# Nanobody design against dynein regulation protein LC7

Target, bacterial dynein regulation protein LC7: MLNPQLSTLVITPEGIQRITVLLNELQSETNAKSILLVEKSGQHLAMVGEESPHVMALAALVVGAFSSTREIARLLGEAEFKTMFQQGSKLNIFISLLDSQDLITVIFDERTTLGMIKLKTQQMTKKISDEVRAMSSSGAQGHGPWR

Starting nanobody, numbered sequentially: DVQLVESGGGLVQAGGSLRLSCAASGFTFSSSSMYWGRQAPGKGREWVSGINPDGRIIAYASSVKGRFTISRDNAKNTLYLQMNNLKPEDTALYYCVKSEYFNFANLNKPSKYMYWGQGTQVTVSS

This is the structural model for those sequences.
Amino acid sequence: MLNPQLSTLVITPEGIQRITVLLNELQSETNAKSILLVEKSGQHLAMVGEESPHVMALAALVVGAFSSTREIARLLGEAEFKTMFQQGSKLNIFISLLDSQDLITVIFDERTTLGMIKLKTQQMTKKISDEVRAMSSSGAQGHGPWR
Amino acid sequence: DVQLVESGGGLVQAGGSLRLSCAASGFTFSSSSMYWGRQAPGKGREWVSGINPDGRIIAYASSVKGRFTISRDNAKNTLYLQMNNLKPEDTALYYCVKSEYFNFANLNKPSKYMYWGQGTQVTVSS
């Protein structure tokens, strides 16, 4: 079944540039290694910090990982989880859900803390969400849950 | 081993149309984001349009929105740009671009993850 939420999303370079400025500000304030904005269907929209040849695969995997937590939330009676944190020996990943239903993914190491990442990301989420929504010009508006 | 071969450029009068094609090989086209960039004489490179692997996310520079249409045929490994209502300021060398970044601000920055074709010339006379 085709769903209006899955129609073509037409974005603008000016909107992506404004989002990139916000992501660079977040990176500067947190010392994160990289920050990736992922559209809700698994496509990356923007990335700042260290370049990677794997950004498309990373975006898809991040959405997949976060989406699996929605089933956990359902089983536990939680409406949805807003964040996800993965701790590694060298790298950490913080994922935060925007009001636009897109994901911010912050990759960081020992030069900062989860607390700083959470605080600064939360301070930026509304601005980033608003820019994503302002770019949308084709029928890909965020709608309520589909039944 | 990435190869991007553009075609379809030419001389056209203002108000006319052209369709550019880019034949891609040496990578999994259906899994890659693709872009059109251009460079006018004496100017730096600028991006024109971009499209994600499944074609659901599309971007246009404000100067071409409404006149140009990007598309892809993943079965043919081909990227397209339909250019309508061409203007003299559209005169440029047009490039097919493969990039791992869906961030159009980076098209003007050097990156080892950007692959550019040779380009096809579009000349719009008044």
């Amino acid at each position: 079944m085709l769903n209006p939420q899955l129609s073509t999303l037409v974005i603008t370079p000016e909107g992506i540039q404004r989002i990139t400025v916000l992501l660079n500000e977040l990176q500067s304030e947190t010392n994160a290694k990289s920050i990736l904005l992922v559209e809700k269907s698994g496509q990356h929209l923007a990335m700042v910090g260290e370049e990677s040849p794997h950004v498309m695969a990373l975006a898809a995997l991040v959405v997949g990982a976060f989406s699996s937590t929605r089933e956990i939330a359902r089983l536990l009676g939680e409406a949805e989880f807003k964040t996800m944190f993965q701790q590694g020996s060298k790298l950490n990943i913080f994922i935060s859900l925007l009001d636009s239903q897109d994901l911010i993914t912050v990759i960081f190491d020992e030069r900062t803390t989860l607390g700083m990442i959470k605080l600064k990301t939360q301070q930026m989420t509304k601005k980033i969400s608003d820019e994503v929504r302002a770019m949308s010009s084709s029928g890909a508006q965020g709608h309520g849950p589909w039944r | 081993d990435v190869q991007l071969v553009e075609s379809g450029g030419g001389l056209v009068q203002a108000g006319g149309s052209l369709r550019l094609s880019c034949a891609a090989s040496g990578f999994t086209f259906s899994s890659s984001s693709m872009y059109w960039g251009r460079q006018a004489p004496g100017k730096g490179r600028e991006w024109v349009s971009g499209i994600n692997p499944d074609g659901r996310i599309i971007a246009y520079a404000s100067s071409v929105k409404g006149r140009f249409t990007i598309s892809r045929d993943n079965a043919k490994n081909t990227l397209y740009l339909q250019m309508n209502n061409l203007k003299p300021e559209d005169t440029a060398l047009y490039y097919c671009v493969k990039s791992e970044y869906f961030n159009f601000a980076n098209l003007n920055k050097p990156s080892k993850y950007m692959y550019w074709g040779q380009g096809t010339q579009v000349t719009v006379s008044s």

All structures and binding outcomes here are computed predictions, not measurements.

## N52Y + Y101F

Is the N52Y + Y101F variant likely to gain or lose affinity for the target?

Prediction: Likely to gain affinity.

In CDR2, Asn52 hydrogen-bonds to target Gln43. The larger Tyr52 lies against target Ile11 and Gln43 and hydrogen-bonds to the His44 backbone. In CDR3, position 101 loses its hydroxyl and its bond to the backbone of target Ser52. The broader contact at 52 may outweigh that loss, though neither change is tested alone. This variant becomes the current lead.

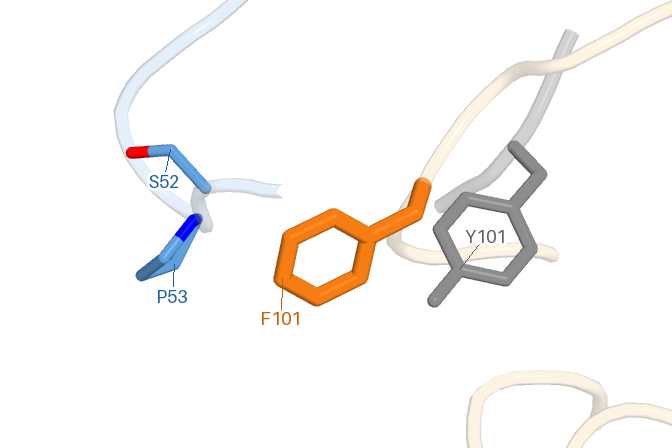
Y101F near target Ser52 and Pro53, with the old binder laid onto the new pose: old side chain gray, new orange, target blue. Dashes in these pictures mark polar contacts in a single prediction; the discussion ignores those that don't recur across predictions.

## F102L + N108D

Which label fits F102L + N108D: beneficial, detrimental, or neutral?

Prediction: Beneficial.

Leu102 keeps the backbone hydrogen bond to target His44, while position 108 has no lasting contact before or after. Binder Ser62 and Phe104 gain backbone hydrogen bonds to target Glu14 and Gln17, respectively, although Phe104 leaves target Ile11. The smaller leucine may let the loop settle more comfortably. Both changes carry forward.

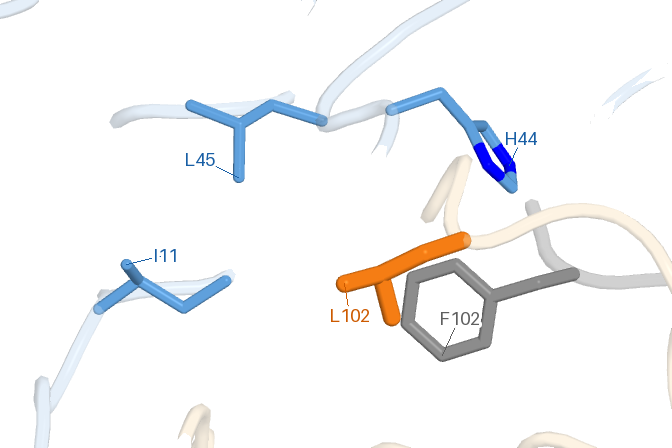
F102L beside target Ile11, His44 and Leu45.

## Y52I + E100N

If Y52I + E100N were made, would you expect a stronger or weaker binder?

Prediction: Stronger.

Ile52 stays against target Gln43, Asn100 only grazes target Met56, and both positions lose their hydrogen bonds to target His44. Binder Tyr60 regains a contact with target Val10. These contacts do not readily explain the gain, though removing a charge at 100 may lower the cost of shedding water. Both changes join the current lead.

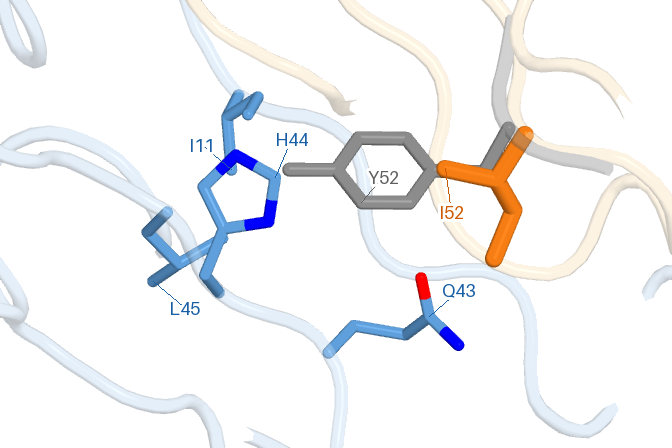
Y52I among target Ile11, Gln43, His44 and Leu45.

## L102F + F104G

Is L102F + F104G likely to raise or lower affinity?

Prediction: Likely to lower it sharply.

In the current lead, Leu102 touches target Leu45, while Phe104 rests on Pro13 and Ile16 of a target helix. The variant has no reliably modelled binding position. Glycine removes a hydrophobic ring and loosens the loop, and phenylalanine adds bulk at 102; either could be responsible. Neither change is kept.

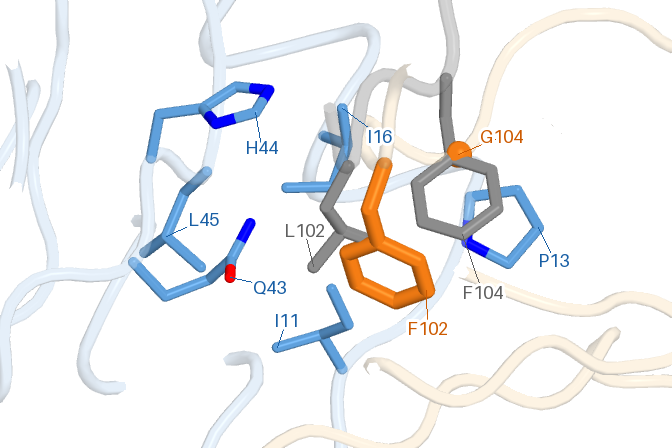
L102F + F104G with target Pro13, Ile16, His44 and Leu45.

## F104G + L107M

Would you label F104G + L107M beneficial, detrimental, or neutral?

Prediction: Strongly detrimental.

Gly104 loses the helix contacts of Phe104. Met107 reaches target Met47, where leucine had no stable partner, but the nanobody shifts and its Leu102 loses the bond to target His44. The new contacts apparently cannot replace the missing ones, and the current lead stands.

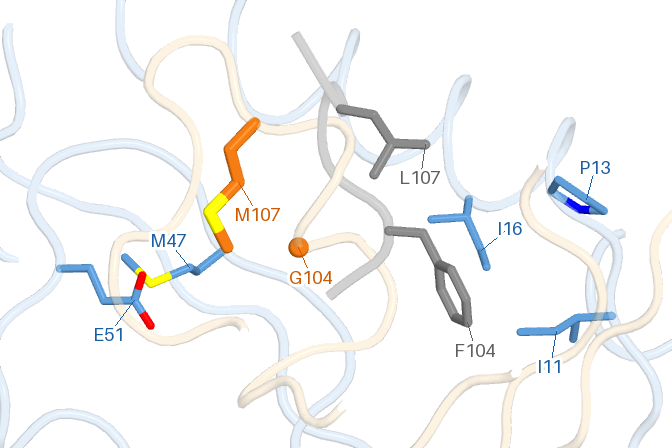
F104G + L107M with target Pro13, Ile16 and Met47.

## S99A + L102F

Would S99A + L102F make a stronger or weaker binder?

Prediction: Much weaker.

Binder Ser99 has no persistent target contact, though its hydroxyl could support the loop. Phenylalanine again replaces the leucine beside target Leu45. The variant cannot be placed with confidence, so the cause stays uncertain and both changes are dropped.

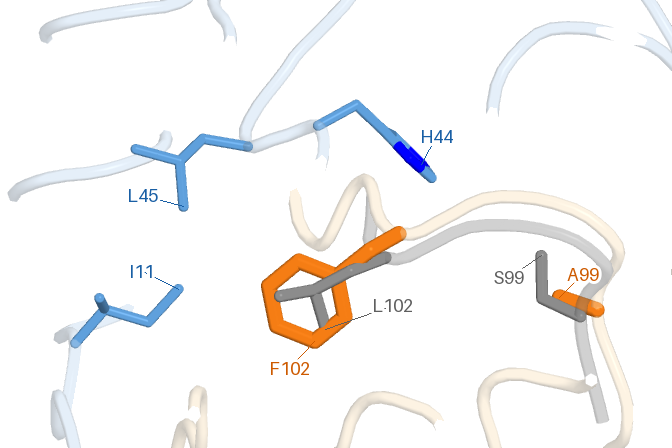
S99A + L102F with target Ile11, His44 and Leu45.

## I58M + F104T

Should affinity rise or fall with I58M + F104T?

Prediction: Likely to fall steeply.

Binder Ile58 touches target Thr8 and pairs its backbone with target Leu9 and Ile11. Its branched side chain favors such strand geometry, which methionine may support less well. Threonine at 104 offers the target helix much less hydrophobic surface. No dependable complex emerges, and the current lead stays.

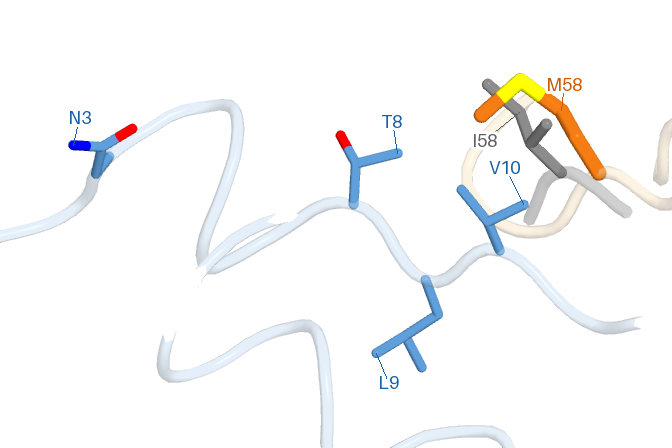
I58M near target Thr8, Leu9 and Val10.

## L102F + L107M

Is L102F + L107M beneficial, detrimental, or neutral?

Prediction: Highly detrimental.

Binder Leu102 contacts target His44 and Leu45, whereas Leu107 has no steady partner. As with the other L102F variants, the binding position is unresolved. The starting design accommodates Phe102, so any difficulty with the ring probably depends on the surrounding changes. The variant is set aside.

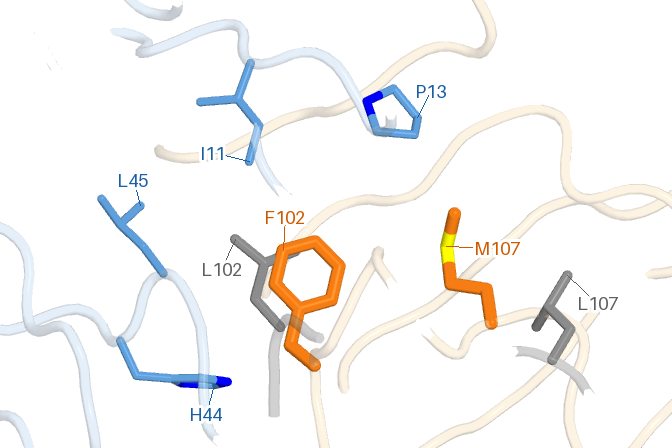
L102F + L107M with target Ile11, Pro13, His44 and Leu45.

## I52N + N100S

With I52N + N100S, would you call the binder stronger or weaker?

Prediction: Far weaker.

Asn52 replaces packing against target Gln43 with a hydrogen bond, and Ser100 brushes target Ser52 and Val55 instead of Met56. Binder Trp47 and Ser62 lose their contacts with target Pro13 and Glu14, despite gains elsewhere. Nonpolar surface may serve position 52 better than a small amide does. The current lead is unchanged.

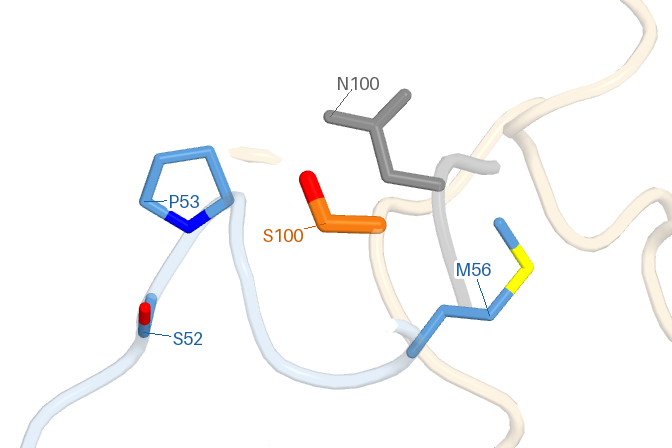
N100S near target Ser52, Pro53 and Met56.

## D54G + F104G

Is the D54G + F104G variant likely to gain or lose affinity?

Prediction: Likely to lose a great deal.

Binder Asp54 has no lasting contact to give up, while Phe104 holds target Pro13 and Ile16. The variant finds no trustworthy placement. Losing the ring is a recurring suspect, though glycine at 54 could also loosen CDR2. Neither change carries forward.

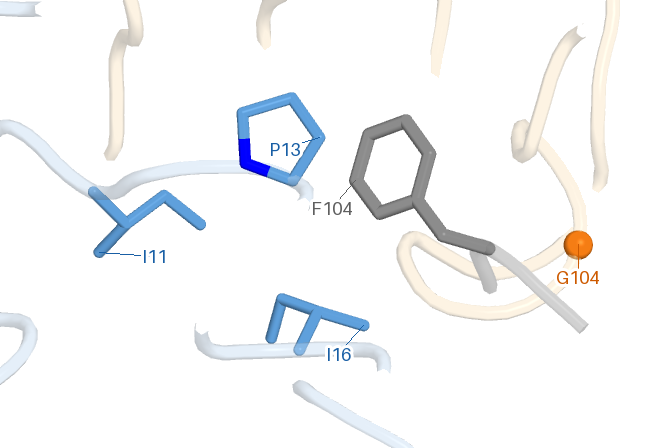
F104G beside target Ile11, Pro13 and Ile16.

## F101V + L102I

Which describes F101V + L102I: beneficial, detrimental, or neutral?

Prediction: Strongly detrimental.

In the current lead, Phe101 lies against target His44 and Val55, and Leu102 against target Leu45. Valine has less reach, and both replacements branch next to the backbone, which might distort this loop. There is no reliable complex to confirm this, and the current lead holds.

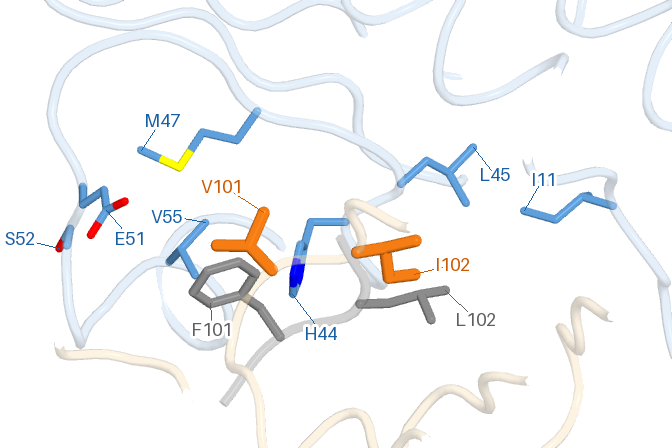
F101V + L102I with target His44, Leu45, Met47 and Val55.

## I52Y + I58K

If I52Y + I58K were made, would binding be stronger or weaker?

Prediction: Much weaker.

Tyr52 reaches beyond target Gln43 to Ile11, His44 and Leu45. Lys58 keeps the strand pairing but loses contact with target Thr8. The nanobody shifts, breaking the backbone bonds from its Tyr60, Ser62 and Phe104. Since earlier leads tolerate Tyr52, the charged, flexible lysine is the likelier cause. Both changes are discarded.

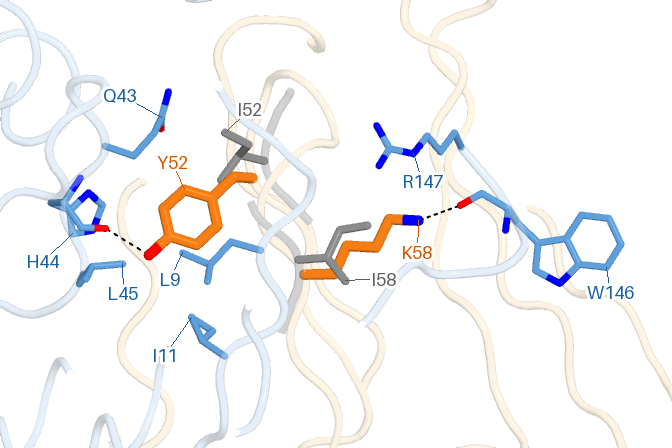
I52Y + I58K with target Leu9, Ile11, Gln43, His44 and Leu45.

## I52L + A59G

Is I52L + A59G likely to add or cost affinity?

Prediction: Likely to cost a great deal.

Binder Ile52 meets target Gln43, and Ala59 meets target Ile11. Leucine alters the shape at 52, while glycine removes a methyl group and may destabilize the pairing strand. Modest as these changes look, the variant cannot be positioned reliably, and the current lead remains.

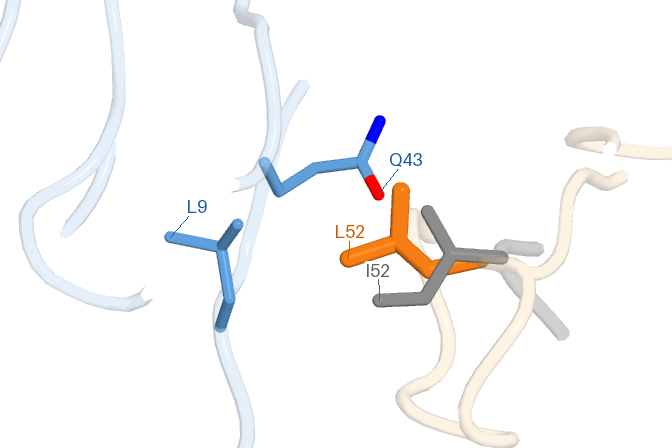
I52L near target Leu9 and Gln43.

## L102D + Y113T

How would you label L102D + Y113T: beneficial, detrimental, or neutral?

Prediction: Severely detrimental.

Aspartate puts a charge where Leu102 meets the hydrophobic target Leu45, and threonine removes the ring that Tyr113 lays against target Glu51. Either could explain why no convincing complex is modelled. Neither is retained.

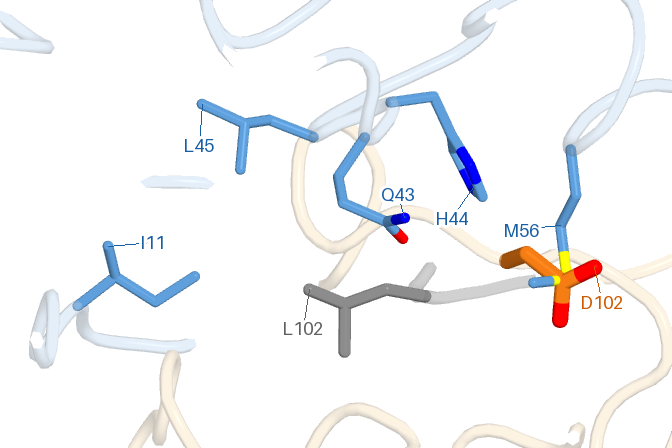
L102D near target Ile11, His44 and Leu45, with the variant laid onto the earlier design's pose.

## D54I + N100T

Would D54I + N100T give a stronger or weaker binder?

Prediction: Stronger.

Unlike aspartate, Ile54 nestles against target Gly42 and Gln43. Thr100 settles onto target Met56, which asparagine only skims. The nanobody shifts, losing its Tyr60 contact with target Val10 but bringing its Ile51 against target Pro145 and Trp146, and its Arg56 against Trp146. Added nonpolar surface plausibly helps, though the two contributions cannot be separated. This variant becomes the current lead.

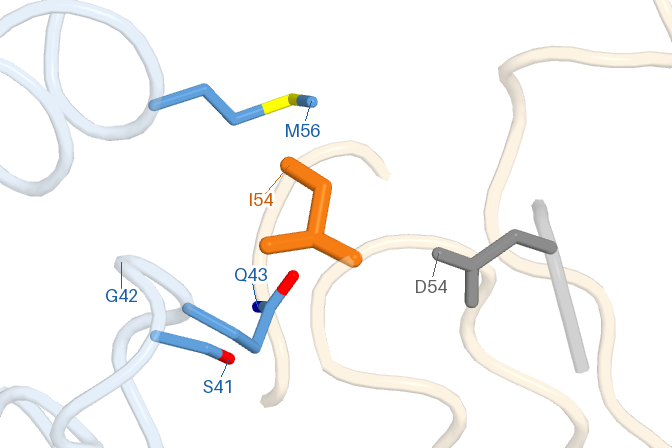
D54I near target Ser41, Gly42, Gln43 and Met56, with the old binder laid onto the new pose.

## N52I + D54I + E100T + Y101F + F102L + N108D

These accumulated changes give the best design overall, predicted to bind far better than the start.

Final sequence: DVQLVESGGGLVQAGGSLRLSCAASGFTFSSSSMYWGRQAPGKGREWVSGIIPIGRIIAYASSVKGRFTISRDNAKNTLYLQMNNLKPEDTALYYCVKSTFLNFANLDKPSKYMYWGQGTQVTVSS

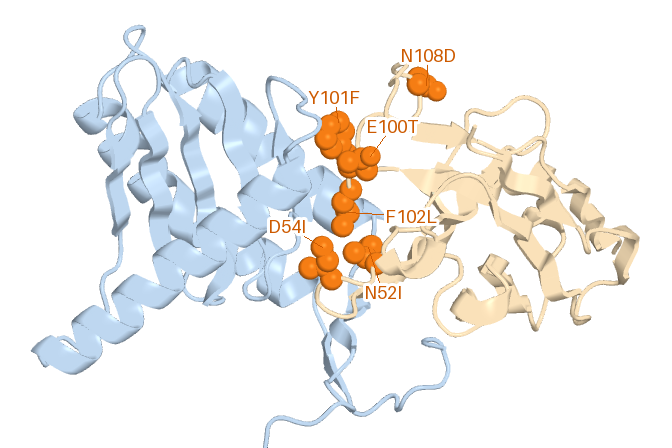
The final complex, with the target pale blue, the binder pale orange and side chains that differ from the start as orange spheres.

## What this target wants from a binder

The predictions favor a binder strand that pairs Arg56, Ile58 and Tyr60 with the backbone of target Leu9 and Ile11, supported by nonpolar Ile57, Ile58 and Ala59. Isoleucines at 52 and 54 suit the surface around target Gln43. In the final model, framework Arg72 and Asn74 also hold the target's tail, from Pro145 to Arg147.

In CDR3, they favor a small threonine at 100 against target Met56, aromatic rings at 101 and 113 near target Glu51, leucine at 102 beside target His44 and Leu45, and phenylalanine at 104 on target Pro13 and Ile16.

They disfavor variants that shrink 104, replace Leu102 with an aromatic, beta-branched or charged residue, disturb Ile58 or Ala59, or return 52 to asparagine. Because the changes come in pairs, each of these preferences remains an inference.